Substitutions in a minibinder for a PadR family regulator

The target is a PadR family transcriptional regulator from Actinomycetes.

Target sequence: MSLRMALLTLIAGEPRSGYDIGQEFDGVLKFVWHAKPTQVYPELKRLAAEGLIRKQEEGPRGRRPYEITEDGQTELRQWLTATPPDHSLRNETVLRSFALWLVEPEEANAFLSNELEYHRMRLRGMRVLTKNLDLGRPADRAALLGLEAGIRRLEAMISWAEWAIETVQAWPTGEEQTSA

Starting binder sequence: LAFLRPYLISNDDELKALKKALKQAKKELKKAKPKDRALYKDVVSTLKIFTRAAKKIDKREKKRRRQ

Predicted starting complex, target first:
Amino acid sequence: MSLRMALLTLIAGEPRSGYDIGQEFDGVLKFVWHAKPTQVYPELKRLAAEGLIRKQEEGPRGRRPYEITEDGQTELRQWLTATPPDHSLRNETVLRSFALWLVEPEEANAFLSNELEYHRMRLRGMRVLTKNLDLGRPADRAALLGLEAGIRRLEAMISWAEWAIETVQAWPTGEEQTSA
Amino acid sequence: LAFLRPYLISNDDELKALKKALKQAKKELKKAKPKDRALYKDVVSTLKIFTRAAKKIDKREKKRRRQ
């Protein structure tokens, strides 16, 4: 699985330096495929050694972006058409919510309130990223699919957090839980 | 992160809202207790990325209006 496929996907859209790729994992891709910057450079080296990407020529002062090769495009197409997606899901916010009965309602409220504002921050930023797309470019038309999925996921998490805050406010406190 | 809420629900244009949120987040990071520092650094870093993107959009729109 597939830091390699995430990197091939980004580079197929346009040539990108390692720095540019790191910025994407801190922004748009945070909701799709999380990777640390320290994982990215070794994987880029492996992809280049396998002939799936190559560095472009350096400009006078410039970074050298990676571009996808024909072999890289072939591997990406095969992955898109022949490999089923991994449908497993991790969501630490939701995982933590299963344990909120262990804390006082004020502590649960504090957690949920932080999650609400964090998701609002990401939503506002994702809308900016959507406006920054050039829909005349095929890669940006495809990026809109991913950004819109992120926006809708963020809207659902915000709605859930608002509901959860209200729900937790009705929870019994310690002694109220002891009735038969 | 309650300190962000006024800027996140505001009807201000995106650049103005993000700049204000970034300014407030930097103030809160300076005051942050050790347990909160990692989260507040993540918030500041993320807001920098979004503010940078919003500045690009704003410059393009102003250039088009001036022709």

Every structure and binding change here is a computational prediction, not an experimental observation.

1. We begin with A53V in helix 3 of the binder, where alanine only grazes target V128, L129 and N132. This design is predicted to outperform the starting binder and becomes the reference, the best design so far, on which we build. Valine rests against all three residues, and its extra methyl groups probably fill space that alanine leaves empty.

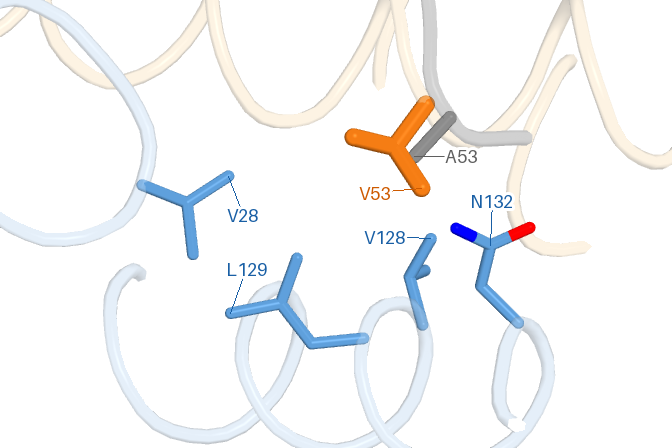
A53V near target V28, V128, L129 and N132, with the old side chain gray, the new one orange and target residues blue. Only one of the repeated predictions is pictured each time, with dashes for its possible hydrogen bonds; the description keeps to bonds found in a majority of the models.

2. Next is K16I, at a helix 2 lysine with no stable target contact. Relative to the reference, the modelled association is about the same, so we keep lysine. Isoleucine makes no lasting contact either, which probably explains the indifference.

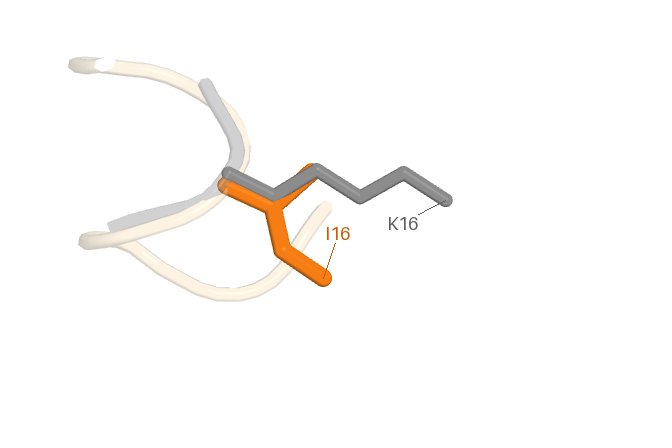
K16I, with no target residue near enough to draw.

3. A17E replaces a helix 2 alanine that just brushes target R124. The substitution is expected to make the binder inferior to the reference. Despite its opposite charge, glutamate forms no salt bridge with R124, and binder D12 loses its backbone hydrogen bond to that arginine. The larger side chain may disturb the arrangement around it.

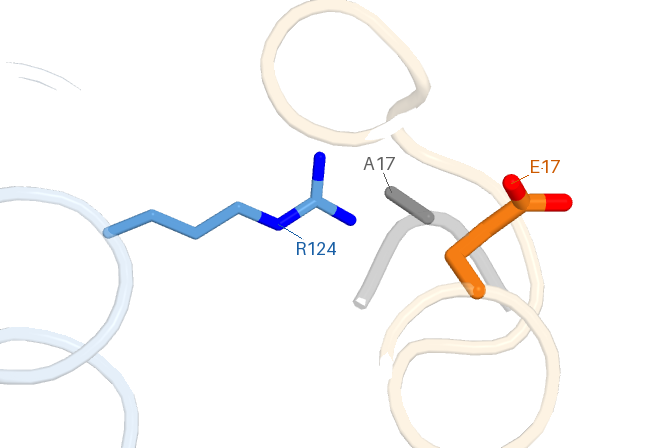
A17E beside target R124.

4. In helix 1, L4N changes a leucine in light contact with target M121. The change badly hurts predicted binding. The binder cannot be placed reliably, so we have no new contacts to interpret. Perhaps polar asparagine is poorly suited to the nonpolar packing around M121.

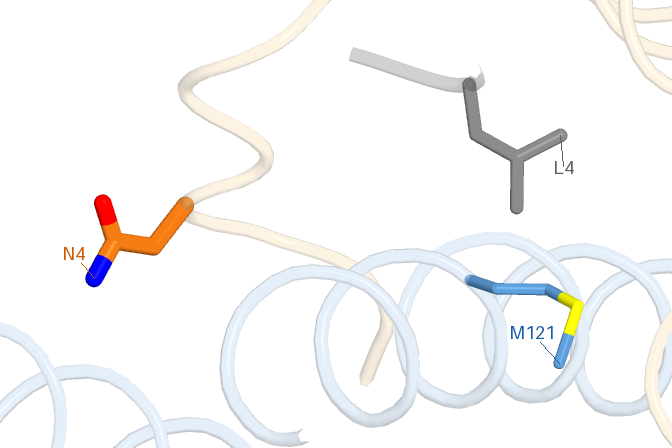
L4N near target M121, with the variant laid onto the earlier design's pose.

5. E14P removes a helix 2 glutamate that lies against target R124 and V128 and forms a salt bridge with R124. In the predictions, this design underperforms the reference. Proline only skims target V128 and K131, and the backbone hydrogen bond from binder D12 to R124 disappears. Losing the charge pair is a likely cause, and proline may also alter the local backbone.

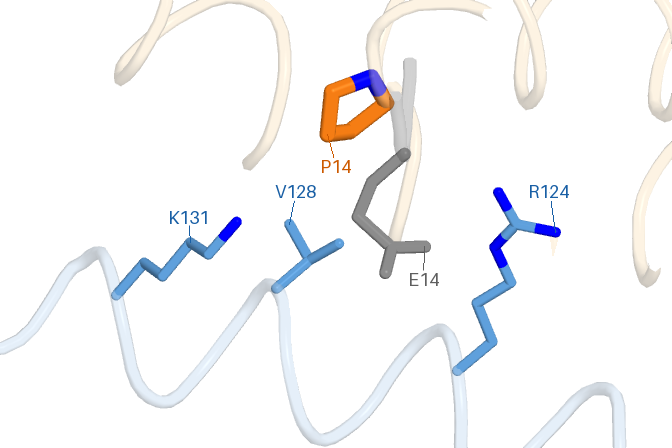
E14P with target R124, V128 and K131.

6. I57V shortens a helix 3 side chain that sits against target K131 and N132. Relative to the reference, it strengthens the computed association, and we carry it forward alongside A53V. Valine keeps both contacts, while binder A54 now meets target V128. Removing one carbon may let the helix settle closer.

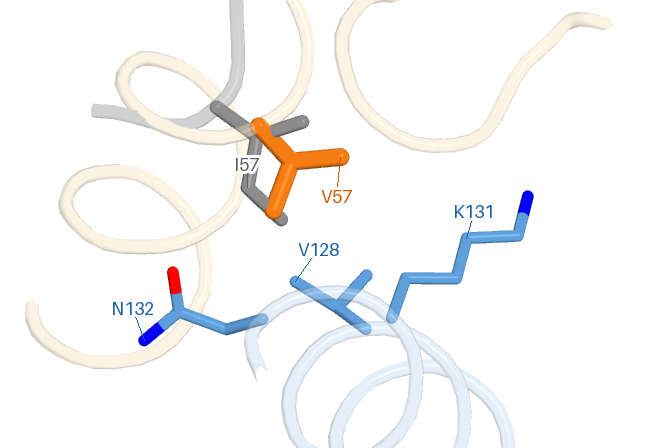
I57V with target V128, K131 and N132.

7. L18A trims a helix 2 leucine that scarcely reaches target V128. For binding, the design is predicted to be inferior to the reference. Alanine has no steady contact, and helix 1 rearranges its interactions: binder L4 and Y7 gain packing, but L8 loses its backbone hydrogen bond to target R124. The leucine may help hold the binder's helices in position.

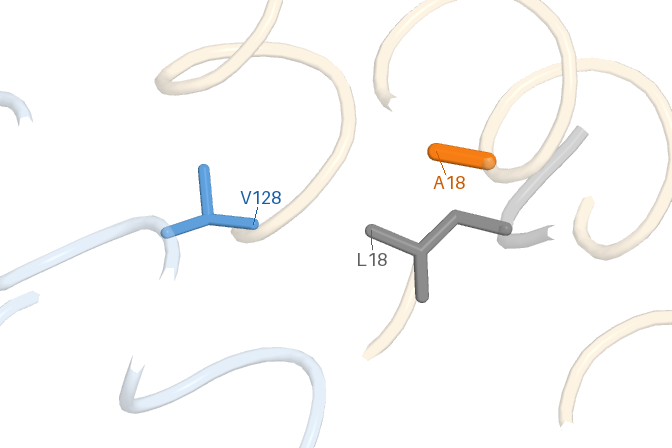
L18A near target V128.

8. Now we take S10W and A17Y together. Binder S10, in a loop, makes a backbone hydrogen bond to target R124, and A17 rests against the same arginine. The pair greatly hurts modelled binding. Tyrosine keeps the packing, but tryptophan hardly engages R124, and the backbone bonds from binder positions 8, 10 and 12 are lost. Crowding is plausible, though we cannot assign it to either ring alone.

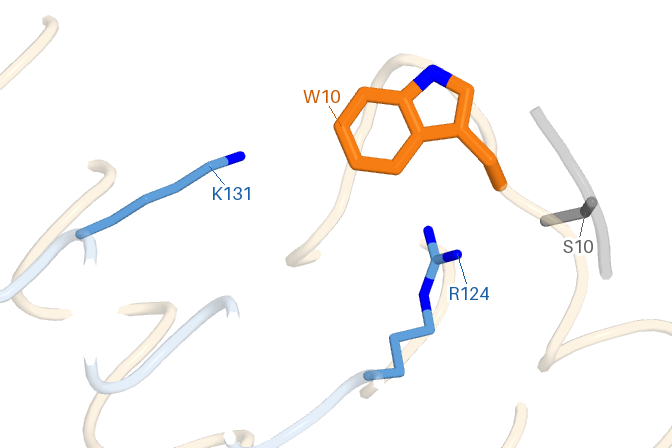
S10W near target R124 and K131, with the old binder laid onto the new pose.

9. E14Y returns to the binder glutamate that pairs with target R124 and also contacts V128. This design is computed to underperform the reference by a wide margin. Tyrosine retains the V128 contact but gives up both the packing and the salt bridge with R124. As with proline, the missing charge probably matters, although the contacts do not explain why tyrosine costs more.

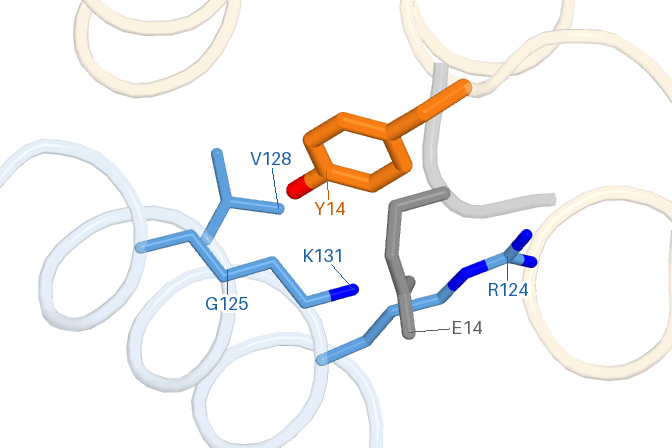
E14Y with target R124, G125, V128 and K131.

10. D42P and A54R both fall in helix 3, where D42 touches and hydrogen-bonds to target Y118, and A54 lies against target V128. Relative to the reference, they sharply weaken the predicted association. No trustworthy placement of the binder emerges. Proline could distort the helix, or arginine could crowd a tight spot, and this design cannot separate the two.

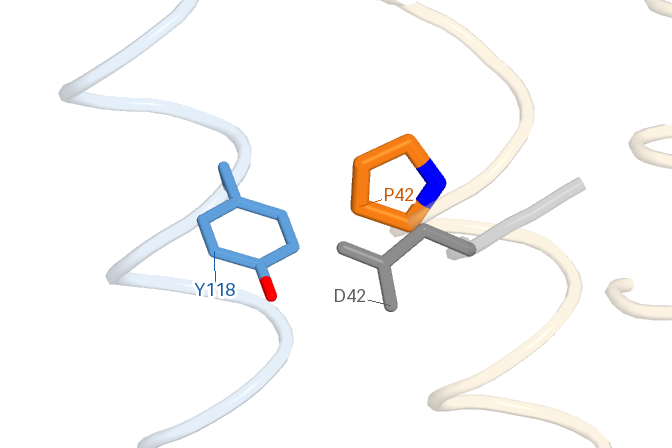
D42P beside target Y118.

11. V53A restores the original alanine where valine nestles against target V128, L129 and N132. The substitution is expected to leave the binder inferior to the reference. Those contacts become marginal again, and binder R60 loses a hydrogen bond to N132. This supports the idea that valine fills useful space, with V57 present as well.

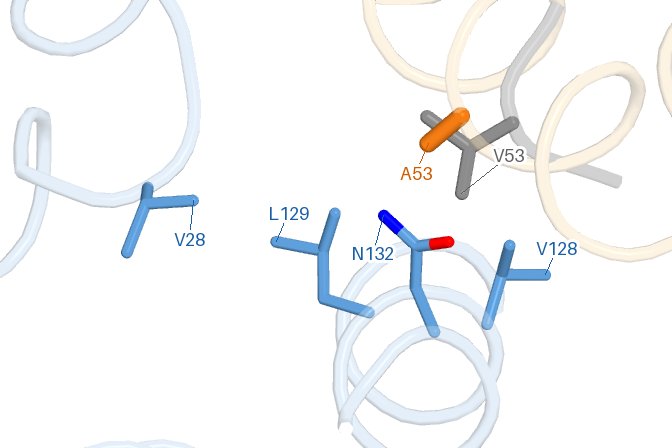
V53A with target V28, V128, L129 and N132.

12. Here I9Q is paired with D42V. Binder I9, in helix 1, leans on target R120, while D42 has its packing and hydrogen bond with target Y118. The combined change hurts computed binding. Glutamine only brushes target R120 and R124, valine hardly reaches Y118, and neighbouring binder V43 loses its Y118 contact. Loosening at either site could be responsible.

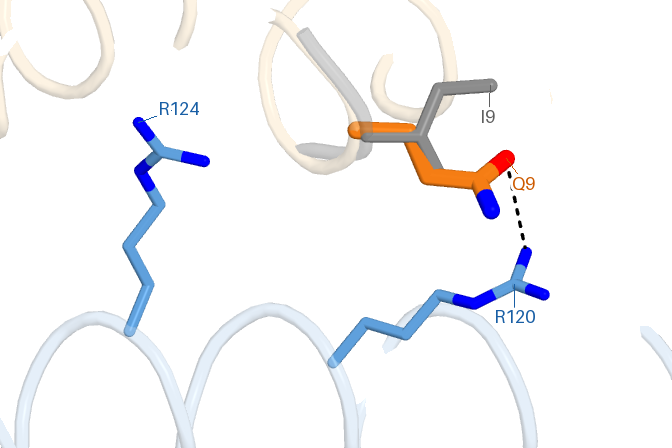
I9Q near target R120 and R124.

13. V57M lengthens the binder side chain that meets target K131 and N132. The design is predicted to underperform the reference. Methionine keeps both contacts and adds target V128, but binder A54 loses its own contact there. Since isoleucine also trails valine, a compact residue probably seats this helix better, even when a longer one reaches more of the target.

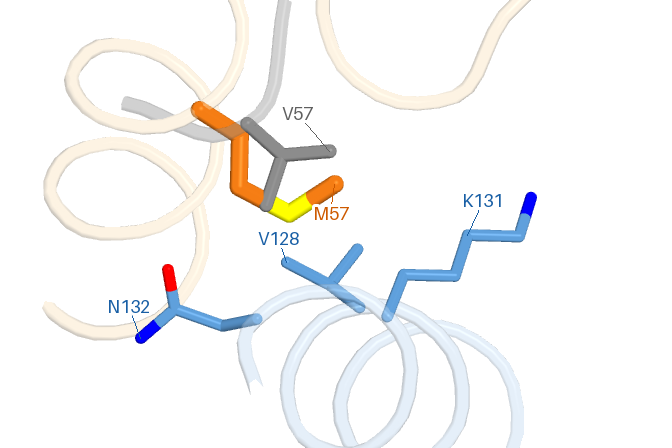
V57M with target V128, K131 and N132.

14. Consider L1M with T46D. The binder's N-terminal leucine contacts target N114, E117 and Y118, with a backbone hydrogen bond to N114, while T46 in helix 3 lies against target F31 and M121. Relative to the reference, the pair strengthens the modelled association, and both are carried forward. Methionine keeps leucine's contacts and adds a backbone hydrogen bond to E117. Aspartate keeps threonine's packing and adds salt bridges to target K30 and R122 and a hydrogen bond to Y118. Matching those positive charges is an appealing explanation, but neither substitution is tested alone.

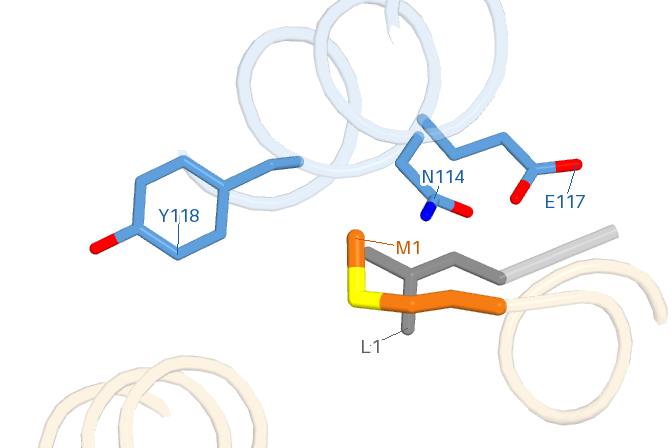
L1M with target N114, E117 and Y118.

15. M1Y comes with R60Y. Binder M1 rests on target N114, E117 and Y118, with backbone hydrogen bonds to the first two, and binder R60 in helix 3 hydrogen-bonds to target N132 and the K131 backbone. The pair is expected to make the binder far inferior to the reference. Y1 loses the interactions with E117, and Y60 finds no stable contact. The lost hydrogen bonds probably contribute, though either substitution could dominate.

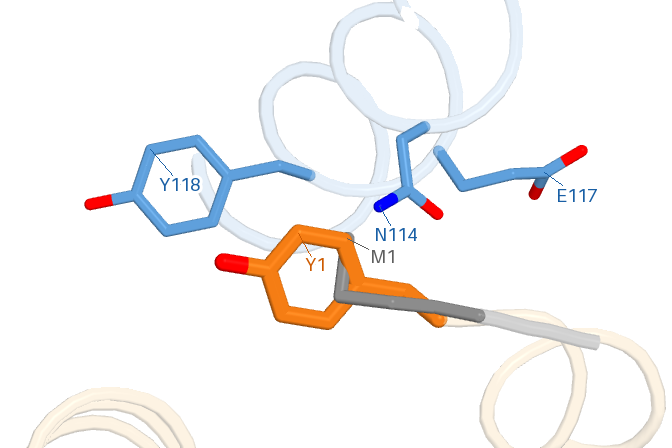
M1Y with target N114, E117 and Y118.

The best design overall is design 14, which carries L1M, T46D, A53V and I57V. It is predicted to bind far better than the start, and its interface is modelled with confidence.

Final binder sequence: MAFLRPYLISNDDELKALKKALKQAKKELKKAKPKDRALYKDVVSDLKIFTRVAKKVDKREKKRRRQ

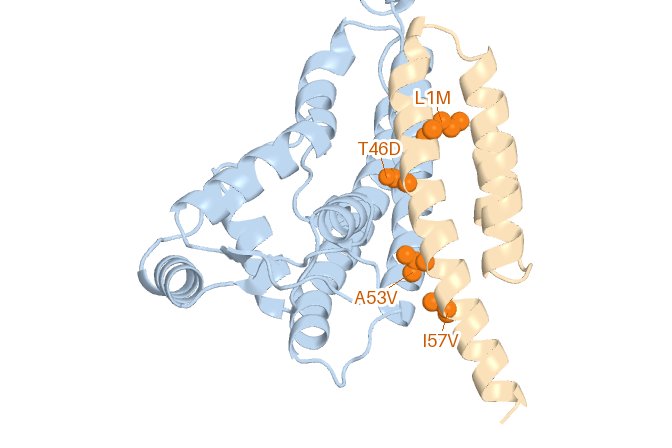
The whole final complex, with the target pale blue, the binder pale orange and side chains that differ from the start as orange spheres.

So what does this target want? The predictions favor a nonpolar binder surface around target M121, supplied by L4, Y7, L8, V43 and L47, with binder I49 and F50 against target F31. Farther along helix 3, fit seems to matter more than bulk: valine is preferred to alanine at 53, and to isoleucine or methionine at 57.

They also favor well-placed polar groups. Target R124 is held by glutamate at binder position 14 and by backbone hydrogen bonds from positions 7, 8 and 10. Aspartate at 46, facing target K30 and R122, is favored together with methionine at 1. Binder D42 and R60 look worth keeping, though that evidence comes only from paired substitutions.

The predictions argue against removing the charge at binder position 14, adding glutamate at 17, or putting large rings at 10 and 17 together, and proline within helix 3 is suspect. They also discourage making L4 polar or shrinking L18: a residue that hardly meets the target can still matter to predicted binding.